# Design review: a minibinder for minor tail protein Z

The starting design is a 94-residue minibinder that sets its second and third helices against a largely helical, positively charged face of minor tail protein Z, from unclassified Caudoviricetes.

Target sequence: MSVTVNLDEIIKKLPTEKEARLAASRAINRASQSSRTQATKEVRKDYIIKAGRVNSIAKVRRSNSSNLEAEVNWSGEMIPLHEFRVKPKKQNNSKRRRPQVQAQISKKSGYATYKGTYIGSSGFVWKRKTVKRLPVRAILGPAVAHLLNADAVKQRIMDRAEEILDKRLEHEINRMLSK

Starting binder: METLEERLERRLARYGWMVEALGKPSRRSRRYRVTGKDGSAVYVQLPRGASFWARQAAYADAMEELGISEDEIEEILDDLMDARDDYEEEEARR

The two are predicted to dock like this:
Amino acid sequence: MSVTVNLDEIIKKLPTEKEARLAASRAINRASQSSRTQATKEVRKDYIIKAGRVNSIAKVRRSNSSNLEAEVNWSGEMIPLHEFRVKPKKQNNSKRRRPQVQAQISKKSGYATYKGTYIGSSGFVWKRKTVKRLPVRAILGPAVAHLLNADAVKQRIMDRAEEILDKRLEHEINRMLSK
Amino acid sequence: METLEERLERRLARYGWMVEALGKPSRRSRRYRVTGKDGSAVYVQLPRGASFWARQAAYADAMEELGISEDEIEEILDDLMDARDDYEEEEARR
Repeated sequence: MSVTVNLDEIIKKLPTEKEARLAASRAINRASQSSRTQATKEVRKDYIIKAGRVNSIAKVRRSNSSNLEAEVNWSGEMIPLHEFRVKPKKQNNSKRRRPQVQAQISKKSGYATYKGTYIGSSGFVWKRKTVKRLPVRAILGPAVAHLLNADAVKQRIMDRAEEILDKRLEHEINRMLSK
Repeated sequence: METLEERLERRLARYGWMVEALGKPSRRSRRYRVTGKDGSAVYVQLPRGASFWARQAAYADAMEELGISEDEIEEILDDLMDARDDYEEEEARR
């Protein structure tokens, strides 16, 4: 006669510290990516710019099991004007008269005219600093970091990140316990 | 061996999205056709060795251009992030 104790039910595969840190790392990374997505939504509520461009400006540093911290950083570099809505999209710069460059940055505003500017072959809107052909400067719009600077916007981004962190942490732990 | 790119394309197919590489790859980039369920398509170009972020952004822009809601796009992109995370875990186990 033998007594058999079924340890599978009692000793569910408990997460080790290594497994718990991996679960936390995945959850933190998902929360940081959600903050990036939310920030892009906030910018695009008011501004005419492609989501992919706003997403590409965010620099993401991922957590790992050794460092349970992620960071999303939006550049303070101003966005070239042509990344917003600009017309014309191309100019024939050899014409004696060419259309004035106009741009609409905000959904709430109309087109603004940018006198003394032209559109180069790269699509950039340029202005000469002097009467000479060179040097030139690019016309820039606002930076993403500036567009995200309102406290209410920051709070909504953080609230979304916290919501996703809680959800993803539970999901990742359950995934590991059911292995 | 499935590449990360192939894994992401397979995951998109679950939502009815098709991504097709066009022509020969160049040293710099490759062109892709992104097609939705209704047969509408958008063309995107990705640099050679495009990061996951660049690829995800291109897919999001394509879906938006084809009229997909932000909420649906977010759901799909979230699933792509799961696919990338799973892929990386598999690579780390090797």

On binder helix 2, Trp53 rests against target Gln33 and Arg36, Asp61 hydrogen-bonds to the backbone of target Gly52, and Glu64 pairs with target Arg44. Helix 3 offers a run of acidic side chains to target residues including Lys41, Arg30, Arg26 and Arg62.

All structures and outcomes here are computed, not measured. Each step makes swaps in the parent sequence, the best binder so far.

## The surface around target Arg36 and Lys41

The first step changes Trp53 to Tyr, Asp71 to Glu, Asp82 to Glu and Asp86 to Tyr. On this prediction, the swaps would weaken binding. No reliable pose emerges, though Tyr86 cannot replace the old salt bridge to target Arg26, which may contribute.

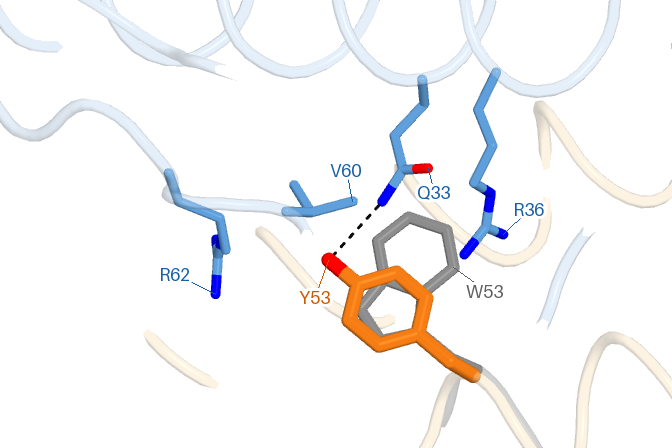
Binder Trp53 to Tyr near target Gln33 and Arg36, with the old side chain gray, the new one orange and target residues blue. The close-ups each come from a single predicted structure, whose polar contacts are dashed; a bond that most other predictions lack is treated as absent in the text.

With Trp53 to Asp and Glu74 to Tyr, predicted affinity rises above that of the parent sequence. Asp53 replaces packing with a salt bridge to target Arg36. Tyr74 gives up bridges to target Lys41 and Arg160 and lies against Thr37, Thr40, Lys41 and Ala51, whose methyl and methylene groups plausibly suit a ring. Both swaps carry forward, with neither isolated as the cause.

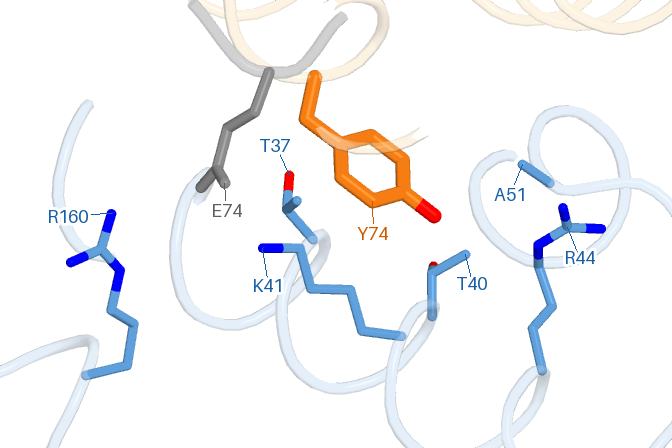
Binder Glu74 to Tyr among target Thr37, Thr40, Lys41 and Ala51.

The next variant carries Glu70 to Asp, Tyr74 to Asn, Asp82 to Asn and Arg84 to Leu; computed affinity decreases. Its placement is uncertain. Losing the ring at 74 and the charge that paired Asp82 with target Arg30 and Arg168 may outweigh any relief from removing Arg84 beside the like-charged target Arg62.

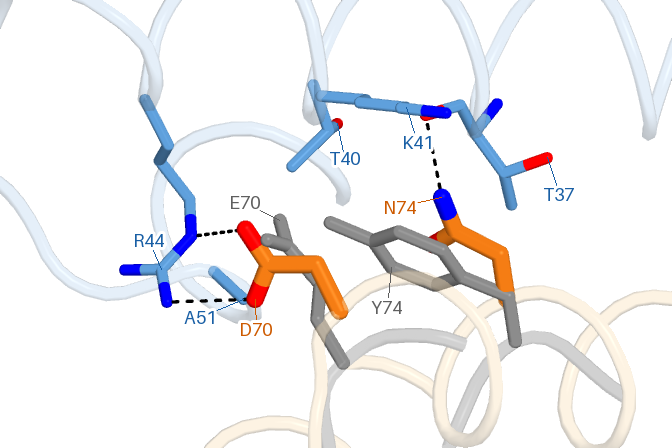
Binder Tyr74 to Asn and Glu70 to Asp near target Thr40, Lys41 and Arg44.

## Helix 3 along target Arg26, Arg30 and Arg62

Changing Ala57 to Leu, Leu77 to Ala, Asp85 to Tyr and Glu89 to Leu would, as modelled, make binding much weaker. There is no dependable pose to inspect, but the swaps remove the acids that paired with target Arg62 and Arg26, and Leu57 may be too bulky where alanine met target Gly52.

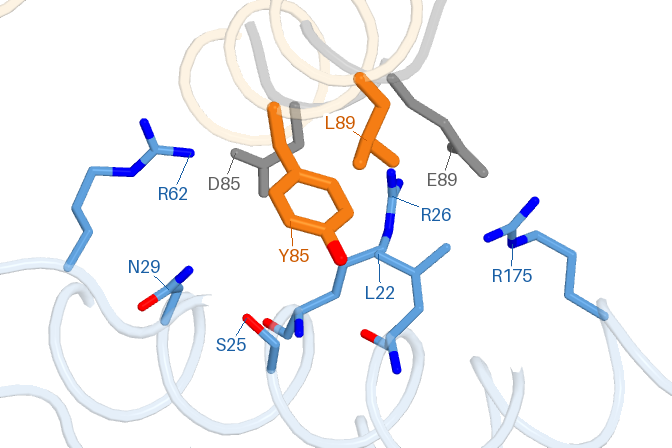
Binder Asp85 to Tyr and Glu89 to Leu, laid onto the parent's pose, near target Arg26 and Arg62.

For Asp78 to Glu with Arg84 to Tyr, predicted affinity climbs far above the parent's. Glu78 leaves target Arg30 to sit against Ser34 and hydrogen-bond to Thr37, while binder Leu77 gains contact with target Asn55. Tyr84 only grazes target Arg62, so any benefit there probably comes from ending the repulsion between arginines. Both swaps join the parent sequence.

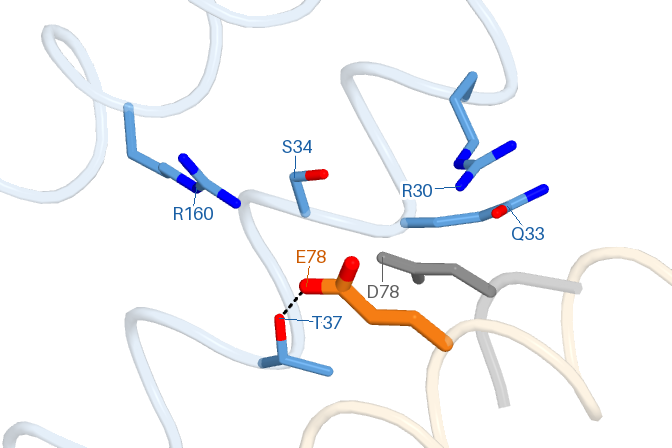
Binder Asp78 to Glu beside target Arg30, Ser34 and Thr37.

The following step makes Met81 to Glu and Asp82 to Glu; expected affinity falls. Glu81 turns packing against target Arg36 into a salt bridge, and position 82 switches from target Arg30 to Arg168. However, binder Glu78 loses its hydrogen bond to target Thr37, and binder Leu77 leaves target Asn55. A new charge pair apparently need not repay disturbed neighbours.

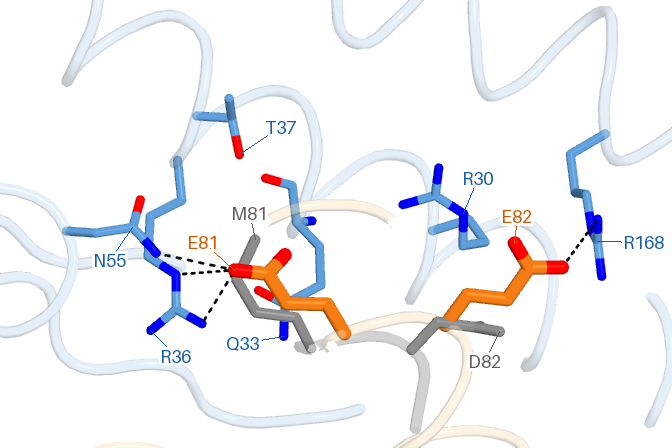
Binder Met81 to Glu and Asp82 to Glu with target Arg30, Arg36, Asn55 and Arg168.

## Both helices, from target Thr37 to Asn55

On this prediction, Ala57 to Leu and Glu78 to Thr would greatly weaken binding. Leucine merely brushes target Gly52, where alanine sat closely. Thr78 keeps the hydrogen bond to target Thr37 but loses the charge and the packing against target Ser34 and Thr37. Either poorer fit could be responsible.

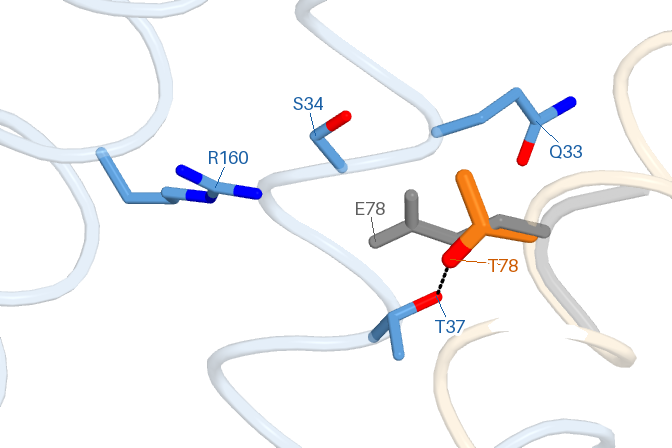
Binder Glu78 to Thr beside target Gln33, Ser34 and Thr37.

With Val42 to Ser, Asp53 to Asn, Gln56 to Met and Tyr74 to Glu, modelled affinity sinks far below the parent's. Asn53 reduces the salt bridge with target Arg36 to a hydrogen bond, and Met56 forfeits hydrogen bonds to target Gly52 and Asn55. Glu74 pairs with target Lys41 but leaves Thr40 and Arg44, and the pose shifts. Binder position 42 has no steady contact either way.

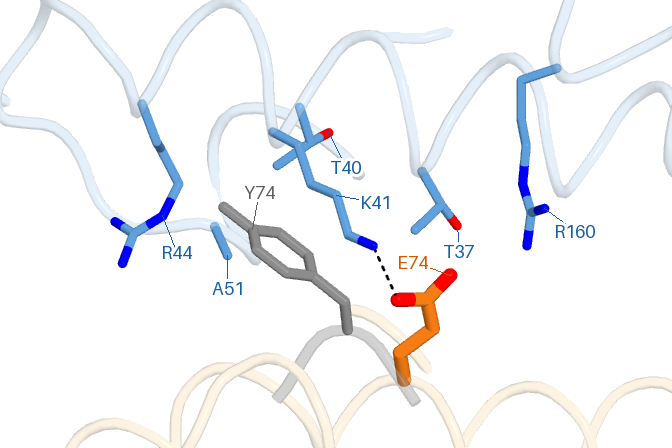
Binder Tyr74 to Glu near target Thr37, Thr40, Lys41 and Arg44.

Next come Ala60 to Glu and Glu89 to Asp; computed affinity drops sharply. Locally both look reasonable: Glu60 hydrogen-bonds to target Asn55, and Asp89 keeps target Arg26 while adding Arg175. Yet the binder moves, and its Tyr74 loses target Thr40 and Arg44, suggesting that the cost lies in the overall seating.

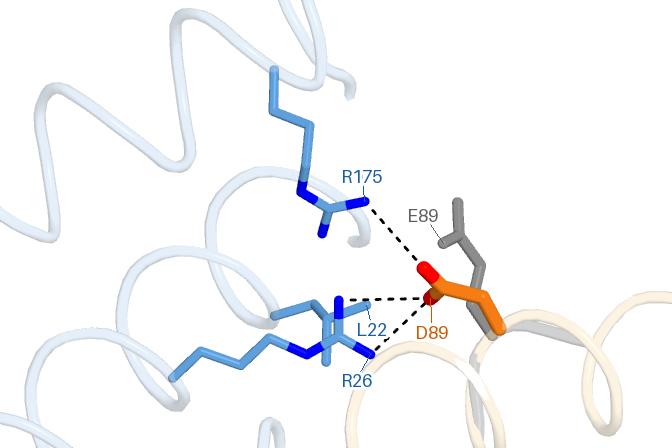
Binder Glu89 to Asp near target Arg26 and Arg175, with the old binder laid onto the new pose.

Swapping Asp53 to Ser, Glu64 to His, Tyr74 to Phe and Glu78 to Asp is predicted to make binding much weaker. The new contacts cannot be placed with confidence. Chemically, the variant lacks the acid facing target Arg36 and both the Glu64 carboxylate and Tyr74 hydroxyl that held target Arg44, any of which could matter.

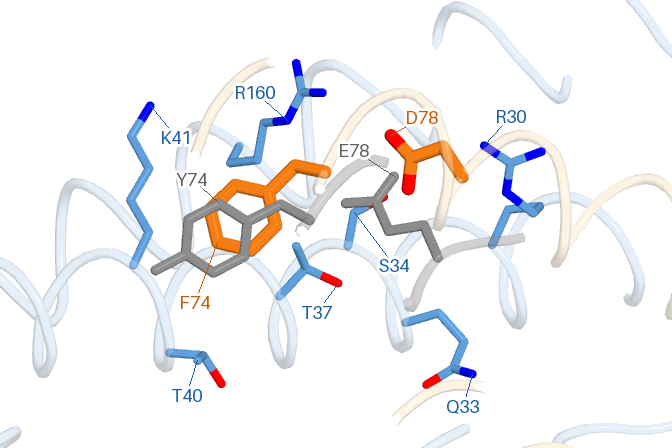
Binder Tyr74 to Phe and Glu78 to Asp near target Arg30, Thr37 and Lys41.

For Asp53 to Leu, Tyr74 to Glu, Glu78 to Asp and Tyr84 to Arg, expected affinity falls far below the parent's. In a shifted pose, Leu53 touches target Val60 instead of pairing with Arg36, Glu74 trades ring packing for salt bridges, and Arg84 again faces target Arg62. Asp78 regains target Arg30, seemingly too little to compensate.

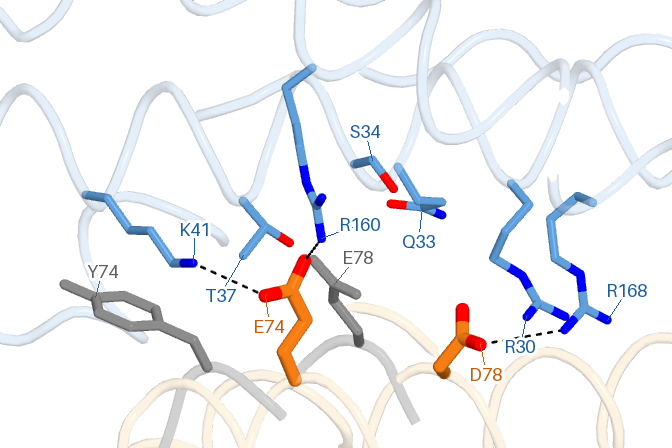
Binder Tyr74 to Glu and Glu78 to Asp with target Arg30, Thr37, Lys41 and Arg160.

## Around target Gln33 and Gly52

This step combines Glu65 to Trp, Ile73 to Asn, Glu78 to Asp and Glu88 to Asp; predicted affinity increases. The shorter Asp78 nestles among target Arg30, Gln33, Ser34 and Thr37, hydrogen-bonding to the latter two and making a backbone hydrogen bond with Arg30. Asp88 forms a salt bridge to target Arg62, which glutamate hardly reached. Neither Trp65 nor Asn73 holds a steady contact, although Ile73 had touched target Ala51. The aspartates are plausible but unproven contributors, and all four swaps carry forward.

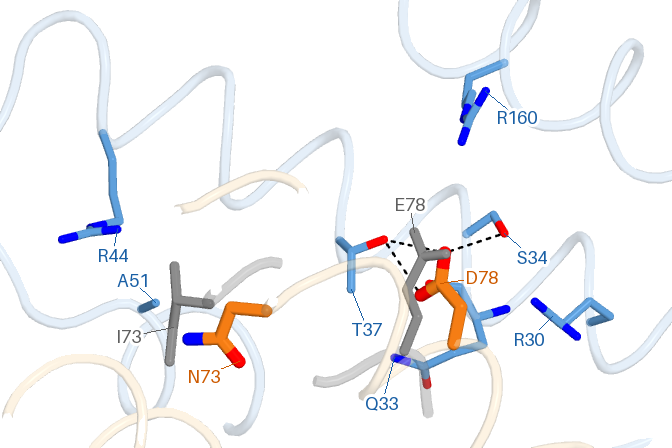
Binder Glu78 to Asp and Ile73 to Asn near target Arg30, Ser34, Thr37 and Ala51.

As modelled, Glu70 to Tyr and Asp78 to Asn would weaken binding substantially. No trustworthy pose results. Tyr70 cannot keep the salt bridge to target Arg44, and Asn78 preserves aspartate's size without its charge, so reduced attraction to this basic face is a reasonable inference.

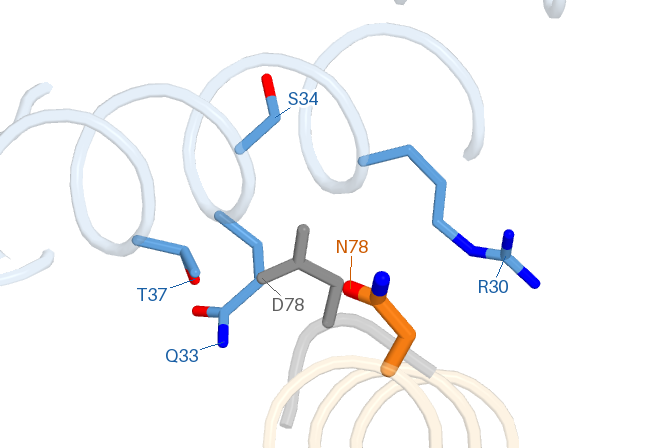
Binder Asp78 to Asn among target Arg30, Gln33, Ser34 and Thr37.

With Gln56 to Leu and Asp85 to Glu, computed affinity lands far below the parent's. Leucine cannot supply glutamine's hydrogen bonds to target Gln33, Arg36 and Asn55. The longer Glu85 retains target Arg62 but moves from Arg26 and Asn29 toward Arg30 and Gln33, while binder Asp78 loses its hold on target Arg30. Reach may matter even when charge is conserved.

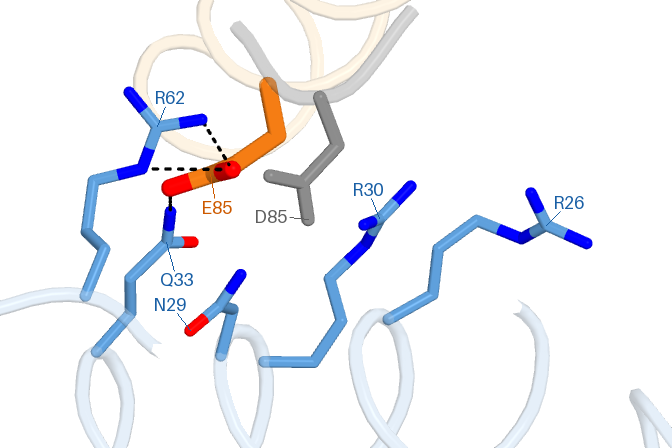
Binder Asp85 to Glu with target Arg26, Asn29, Arg30, Gln33 and Arg62.

Another variant makes Asp53 to Glu and Asp61 to Leu; predicted affinity decreases steeply. Glu53 pairs with target Arg62 instead of Arg36. Leu61 still touches target Gly52 but loses the hydrogen bond to its backbone and the contact with target Lys50. Binder Gln56 and Ala57 also lose contacts, suggesting a less well seated helix 2.

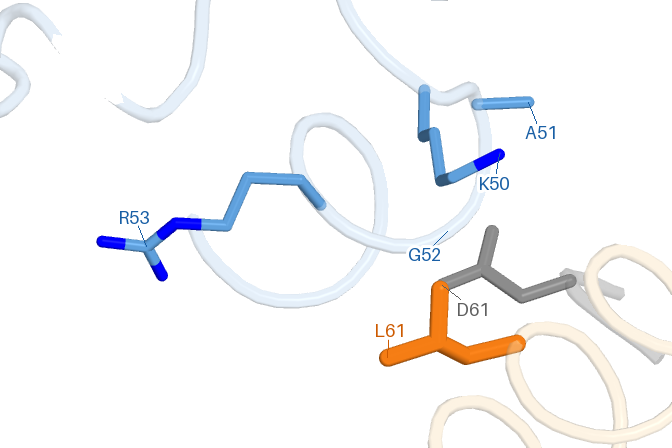
Binder Asp61 to Leu beside target Lys50, Ala51 and Gly52.

## The whole interface

The best design comes from the twelfth step and is predicted to bind far more strongly than the start, with a confidently modelled interface. Its net swaps are Trp53 to Asp, Glu65 to Trp, Ile73 to Asn, Glu74 to Tyr, Arg84 to Tyr and Glu88 to Asp; position 78 has returned to aspartate.

Final binder: METLEERLERRLARYGWMVEALGKPSRRSRRYRVTGKDGSAVYVQLPRGASFDARQAAYADAMEWLGISEDENYEILDDLMDAYDDYDEEEARR

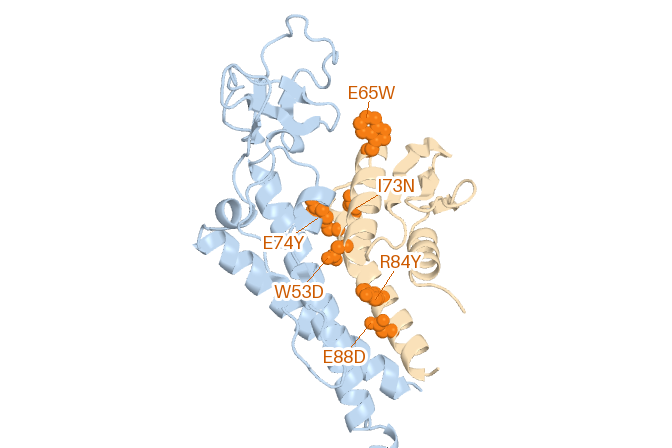
The final complex, with the target pale blue, the binder pale orange and side chains that differ from the start as orange spheres.

Because every step combines swaps, preferences at single positions remain inferences. The predictions favor well-placed acids on the binder: Asp53 for target Arg36, Glu64 and Glu70 for target Arg44, Asp79 and Asp82 for target Arg30, Asp85 and Asp88 for target Arg62, and Asp86 and Glu89 for target Arg26. Binder position 78 accepts either acid, with aspartate fitting more closely against the target helix in the best design.

Between these charges, the predictions favor uncharged binder residues: Tyr74 on the patch around target Thr40, Gln56 for hydrogen bonding, Met81 for packing, and a neutral residue such as tyrosine at 84. Near target Gly52, they favor small side chains at binder positions 57 and 60, with Asp61 holding the target backbone. They argue against a positive charge facing target Arg62, against stripping paired acids, and against adding glutamate at 60, 74 or 81 simply because the target is basic.